The target is a Nudix hydrolase domain-containing protein.

Target sequence: MRDEIRALVEALTPGDELEARHRATALAWLAGTADIFRRVKPRTPSPHLVAYFLLRDETDGAVLLVDHRKAGMWLPSGGHVEPGEHPAQTVRREMVEELGVPAVFAPALGERPAFLTVTGTVGPPAERHTDVSLWYVLTGCRDQKLIPDPAEFRAVRWWTPAEVAEGRPGTVEPHLSRMLAKLSRG

Starting nanobody, numbered sequentially along the chain: QVQLVESGGALVQPGGSLRLSCAASGFTFRDYAMRWYRQAPGKEREWVATIRGTLGSTAYEDSVKGRFTISRDDARNTVYLQMNSLKPEDTAVYYCAKGSYDYIGMSSVDSWGQGTQVTVSS

Structure prediction before any mutation:
Amino acid sequence: MRDEIRALVEALTPGDELEARHRATALAWLAGTADIFRRVKPRTPSPHLVAYFLLRDETDGAVLLVDHRKAGMWLPSGGHVEPGEHPAQTVRREMVEELGVPAVFAPALGERPAFLTVTGTVGPPAERHTDVSLWYVLTGCRDQKLIPDPAEFRAVRWWTPAEVAEGRPGTVEPHLSRMLAKLSRG
Amino acid sequence: QVQLVESGGALVQPGGSLRLSCAASGFTFRDYAMRWYRQAPGKEREWVATIRGTLGSTAYEDSVKGRFTISRDDARNTVYLQMNSLKPEDTAVYYCAKGSYDYIGMSSVDSWGQGTQVTVSS
């Protein structure tokens, strides 16, 4: 599995200097780490692999974000990549669990990530760690019926790239505007 | 005090069927996604199937689609895996798992069962 993840990261073309640095950091980690999967909650080992995904409406580039009850911001949907799991399987599993419908990967990318981040999480110090996040794009439509998990989310909402760019710091995932800019170029 | 207890593992012939059960306690069962994983000898544990707590949406790993069916009975706090058209590569210990979200909203398994052995002999 580690070799498959390295190939996914190597295939990414960075969209900006920060993604190039994150890609280099992730490749160095993959070369040196004994384990890429979280084994022990909340954070061990750190870093570990995460998959984010965005439903994207091609008409205006709007993406679906979730207001998770425990998080203080709007985030992409996603989850930890479980031991032995390919990140695309994580996306399929989490799309059903979070939004109640099957995942449909965007044809241009398929089961390949569009973007990569290496970020420190927030929250209680005992839970803080580093995520290596692979970001996937799913086909979405603003009018599609979704069944968000009411036990986990306060709300779900479609955000246009303009709304993301105008948001106050801390309102949305901090790297989201960079991903959306990358997607608009290609 | 979350407890997950799998049962129903057995030796079966290729092409056979088997139904696994997982009895859950110590949490509000209907609120949580339940998952099945399996681990073949010398391999990592792999995801097999998921069933959502509300409205019962399901997802499957590609190699089991059309052969396996996950279901749940919220009145009995039990999740099931119906396995049809079994193949030798389905031989594994099967684990029931409870999903949850951590502080940052990221999904993960928070509890595992002890596992039940399924053996498909060629």

All structures and changes in binding described here are predicted, not measured.

Problem: What does combining Y103P with S107D do to affinity for the target?

Solution: It reduces predicted affinity. In the starting design, our first reference, CDR3 residue S107 hydrogen-bonds to target H80 and E94, while binder Y103 only grazes the surface. The mutant cannot be placed reliably. Aspartate may be repelled by E94, but the proline could also distort the loop.

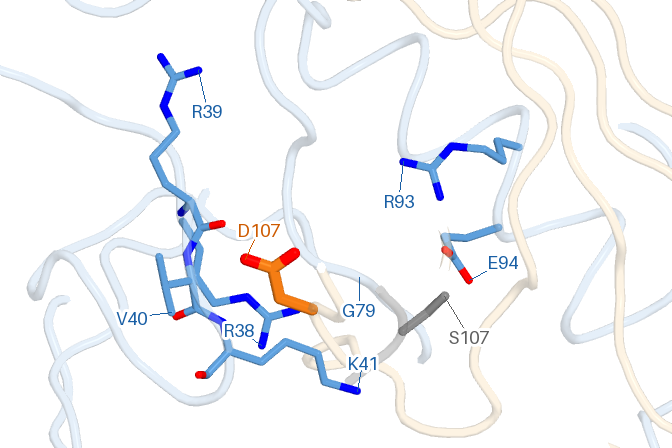
S107D overlaid on the reference pose near target R38, G79 and E94, with the old side chain gray, the new one orange and target residues blue. Dashes in these pictures mark polar contacts in a single prediction; the text counts only contacts that most of the models share.

Problem: Estimate whether T50Y with Y101H improves, impairs or maintains binding.

Solution: It likely impairs binding. T50 in CDR2 hydrogen-bonds to target E97, and Y101 in CDR3 rests against target H68, E98 and E152. No dependable pose emerges for the mutant. Crowding at position 50 and poorer packing at 101 are both plausible, and the pair cannot separate them.

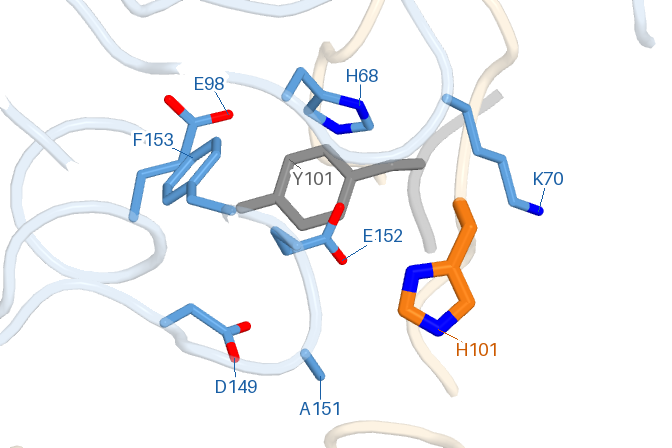
Y101H among target H68, K70, E98 and E152.

Problem: Is M106P deleterious to binding?

Solution: Yes, it is predicted to be deleterious. M106 in CDR3 lies against target V50, Y52 and the stretch from G78 to H80, a surface suited to a long, flexible, nonpolar side chain. The mutant's placement is uncertain, but proline probably lacks that reach and constrains the backbone.

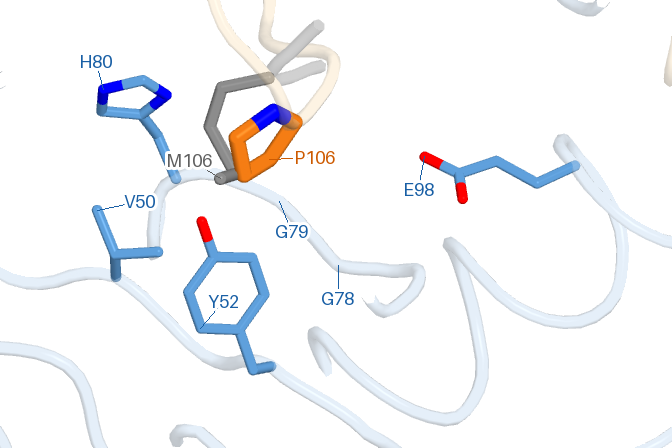
M106P beside target V50, Y52 and G78 to H80.

Problem: If we swap in S57D, does the binder hold onto the target any differently?

Solution: Yes, its predicted hold weakens. S57 in CDR2 hydrogen-bonds to the backbone of target G100. The mutant has no trustworthy pose, perhaps because aspartate brings an uncompensated charge to this spot and cannot donate a hydrogen bond as serine's hydroxyl can.

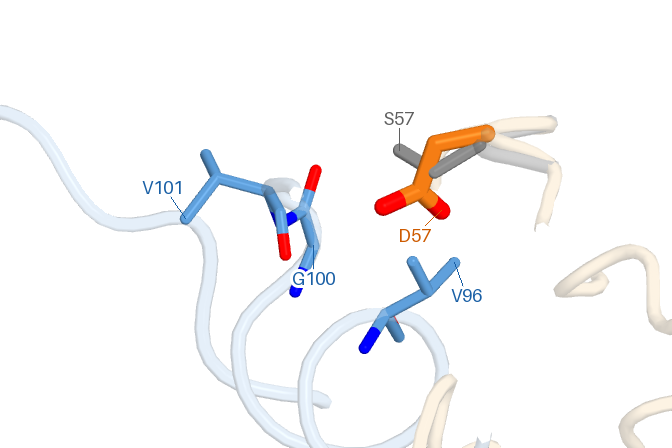
S57D overlaid on the reference pose near target V96, G100 and V101.

Problem: Would Y101P disrupt binding to the target?

Solution: Yes, modelled binding suffers, and the binder's position becomes unclear. Besides packing with its ring, Y101 makes a backbone hydrogen bond to target K70. Proline removes most of the packing surface and may bend the loop away from that bond.

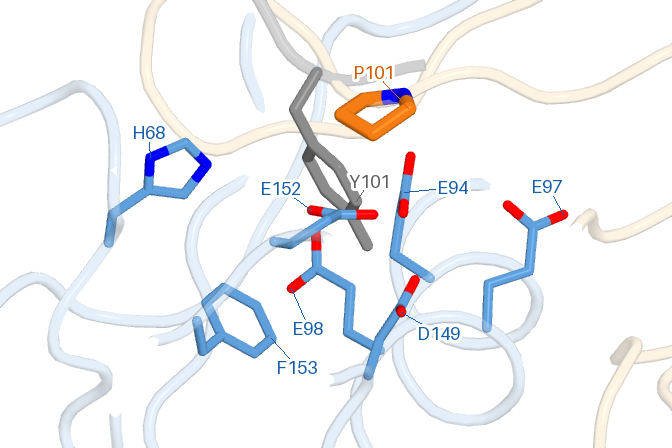
Y101P near target H68, E98, E152 and F153.

Problem: Does the S57I mutant bind more tightly than the reference?

Solution: Yes, it is predicted to bind more tightly. Isoleucine gives up the hydrogen bond to target G100 but still touches that residue and now reaches target I147, suggesting that nonpolar contact is worth more here. Elsewhere, new hydrogen bonds join binder R52, T54 and S107 to target E97, D149 and G78, respectively, while losses include the salt bridge from binder E44 to target R39. S57I is carried forward.

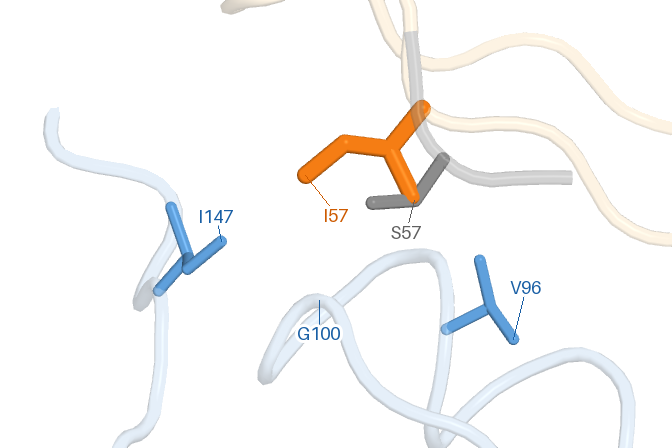
S57I beside target V96, G100 and I147.

Problem: What does combining T50M with I104G do to affinity?

Solution: It raises computed affinity. Methionine trades threonine's hydrogen bond to target E97 for packing across both V96 and E97 on the target helix. In CDR3, glycine loses isoleucine's contact with target T121 and only brushes target Y52 and L75. Binder E44 also regains its salt bridge. Broader packing or a freer loop could explain the gain, so neither swap earns sole credit. Both enter the reference.

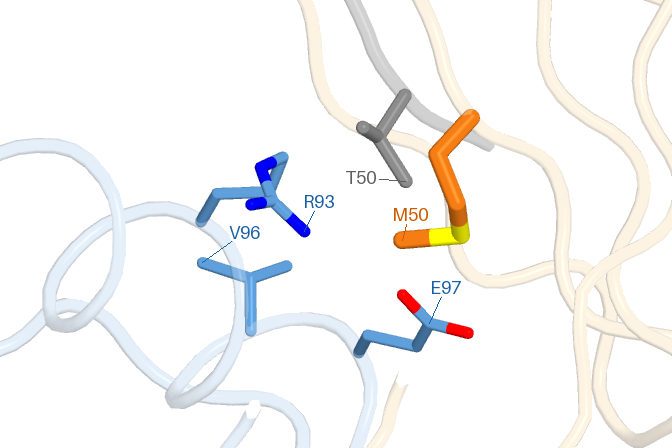
T50M beside target R93, V96 and E97.

Problem: Estimate whether R35F with D110G improves, impairs or maintains binding.

Solution: It likely impairs binding severely. R35 in CDR1 forms salt bridges with target E82, E94 and E97, and D110 in CDR3 forms one with target K41. Neither replacement is charged, and no convincing complex results. Lost charge pairing is the probable cause, though each swap's share is unknown.

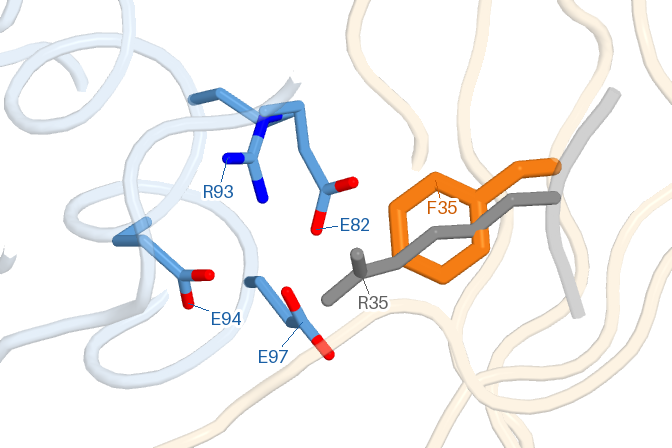
R35F among target E82, R93, E94 and E97.

Problem: Is R30S deleterious to binding?

Solution: No, it is predicted to be neutral. Neither arginine nor serine at this CDR1 position keeps a lasting contact with the target, so there appears to be little to lose. The reference keeps R30.

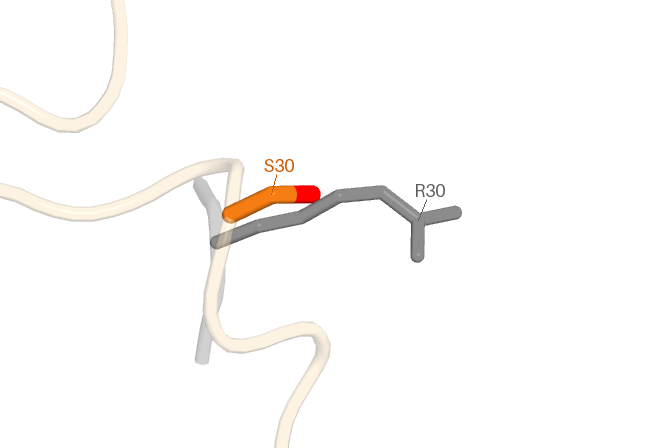
R30S, with no target residue close enough to draw.

Problem: If we swap in M50T and M106P, does the binder hold on any differently?

Solution: Yes, its predicted hold is far weaker. Threonine recovers the hydrogen bond to target E97 but leaves V96. Proline still meets target V50, Y52, G78 and G79 but loses H80. Nearby, binder Y101 and Y103 lose packing against target E98 and K70, respectively, suggesting a shifted CDR3. M106P is unfavorable alone in the starting design, so it probably contributes here.

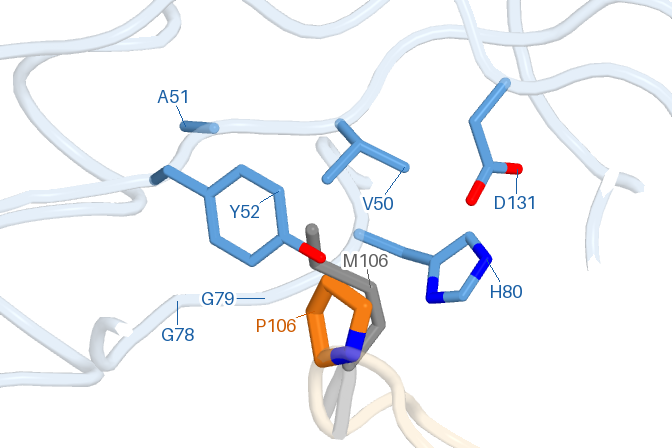
M106P near target V50, Y52, G78, G79 and H80.

Problem: Would G99V disrupt binding to the target?

Solution: No, it enhances predicted binding. G99 in CDR3 has no persistent target contact, and valine only just reaches target E97. Elsewhere, binder A33 and R35 gain packing against target E97 and R93, respectively, and the backbone of binder V109 bonds to target E82. Valine may therefore act indirectly, by filling space or steadying the loop. G99V joins the reference.

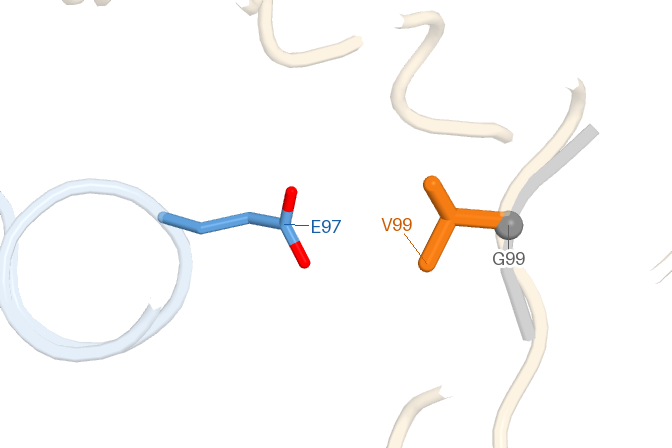
G99V beside target E97.

Problem: Does the G105T mutant bind more tightly than the reference?

Solution: No, computed binding is weaker. Threonine presses against target H68, A71 and L75, which glycine merely skims, and binder Y101 gains a hydrogen bond to target E98. However, the backbone bond between binder S107 and target G78 disappears. The added bulk may displace CDR3, costing more than the new contacts return.

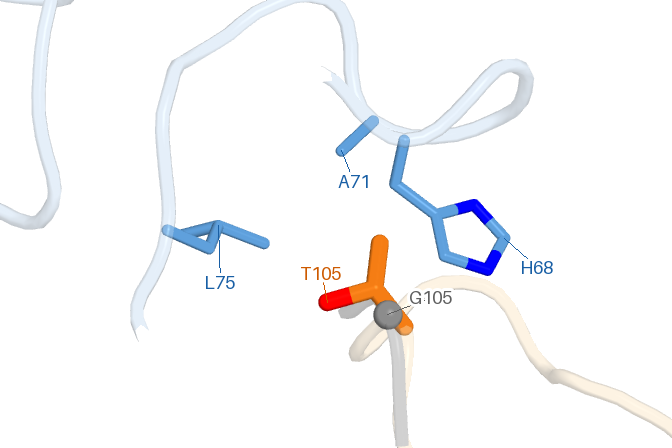
G105T beside target H68, A71 and L75.

Problem: What does R52L do to affinity for the target?

Solution: It sharply reduces predicted affinity. R52 in CDR2 hydrogen-bonds to the backbones of target E97, I147 and P148 and lies against acidic D149. Leucine offers neither side-chain donors nor positive charge, which probably explains why the mutant finds no reliable pose.

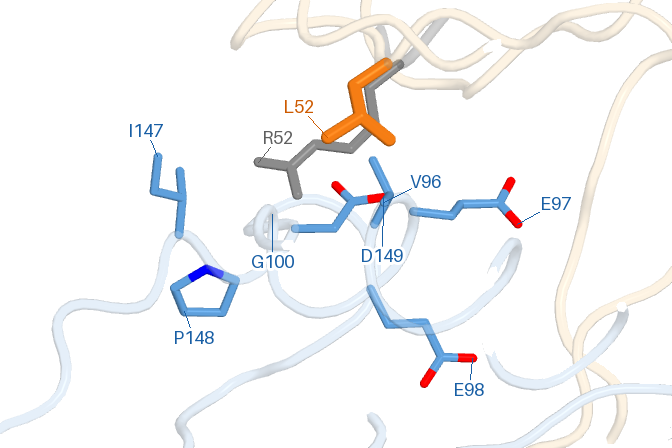
R52L among target E97, I147, P148 and D149.

Problem: Estimate whether S111W improves, impairs or maintains binding.

Solution: It likely maintains binding. S111 in CDR3 makes only glancing contact with target K41, and tryptophan finds no consistent partner. Extra bulk at this edge seems to add nothing, and the reference keeps serine.

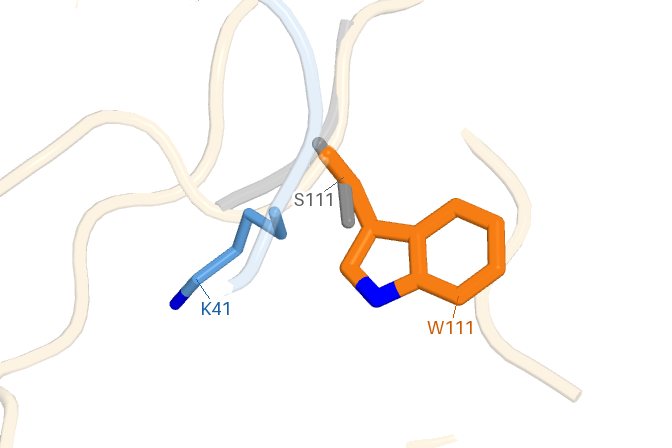
S111W near target K41.

Problem: Is S107Y deleterious to binding?

Solution: Yes, it is predicted to be strongly deleterious. Tyrosine keeps the backbone pairing with target G78 and H80, lies against target E94, E97, E98 and E152, and hydrogen-bonds to target D149. However, serine's bond to E94 is lost, as are those from binder T54 to D149 and from binder V109 to target E82. The contacts alone do not explain so large a drop. A bulky ring may strip water from the acidic cluster without offsetting its charge.

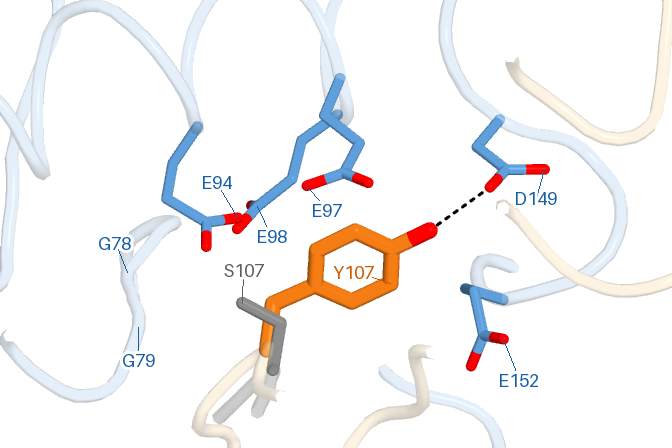
S107Y among target G78, E94, E97, E98, D149 and E152.

Problem: If we swap in D31S and Y101K, does the binder hold on any differently?

Solution: Not really; predicted binding is about the same. Position 31 in CDR1 scarcely reaches the target with either residue. K101 keeps tyrosine's contacts with target H68 and E152 and its backbone bond to target K70, while replacing packing against target E98 with a salt bridge. An aromatic ring thus seems dispensable, at least in this pairing. Neither swap is kept.

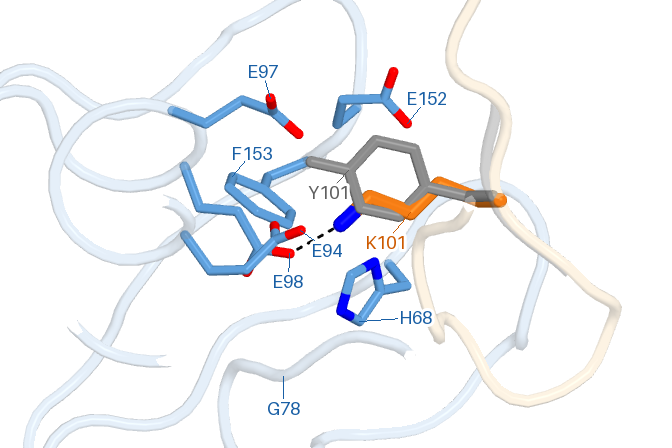
Y101K near target H68, E98, E152 and F153.

The best design overall carries T50M, S57I, G99V and I104G. It has a confidently modelled interface and is predicted to bind far better than the start.

Final sequence: QVQLVESGGALVQPGGSLRLSCAASGFTFRDYAMRWYRQAPGKEREWVAMIRGTLGITAYEDSVKGRFTISRDDARNTVYLQMNSLKPEDTAVYYCAKVSYDYGGMSSVDSWGQGTQVTVSS

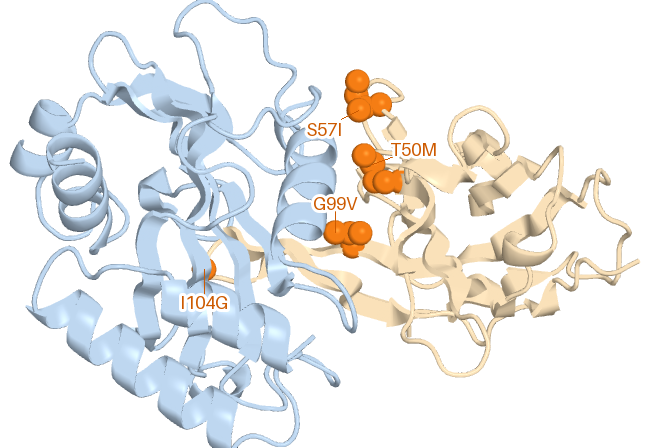
The final complex, with the target pale blue, the binder pale orange and the side chains that differ from the start as orange spheres.

Against this target, the predictions favor a binder that meets the acidic surface with positive charge: R35 for target E82, E94 and E97, and R52 for the backbone around target E97, I147 and P148. Acidic binder residues E44 and D110 complement target R39 and K41. Nonpolar side chains suit binder position 57, against target I147, and position 106, against target V50 and Y52. Valine is preferred to glycine at 99, while M50 and G104 are supported only as a pair.

In CDR3, the predictions also favor a small G105 and a small, polar S107, where the loop pairs with the target backbone at G78 and H80. Binder position 101 appears to accept either tyrosine or lysine, and positions 30 and 111 seem to matter little. The swaps to avoid are proline at 101 or 106, aspartate at 57, added bulk at 105 or 107, leucine at 52, and joint removal of the charges at 35 and 110.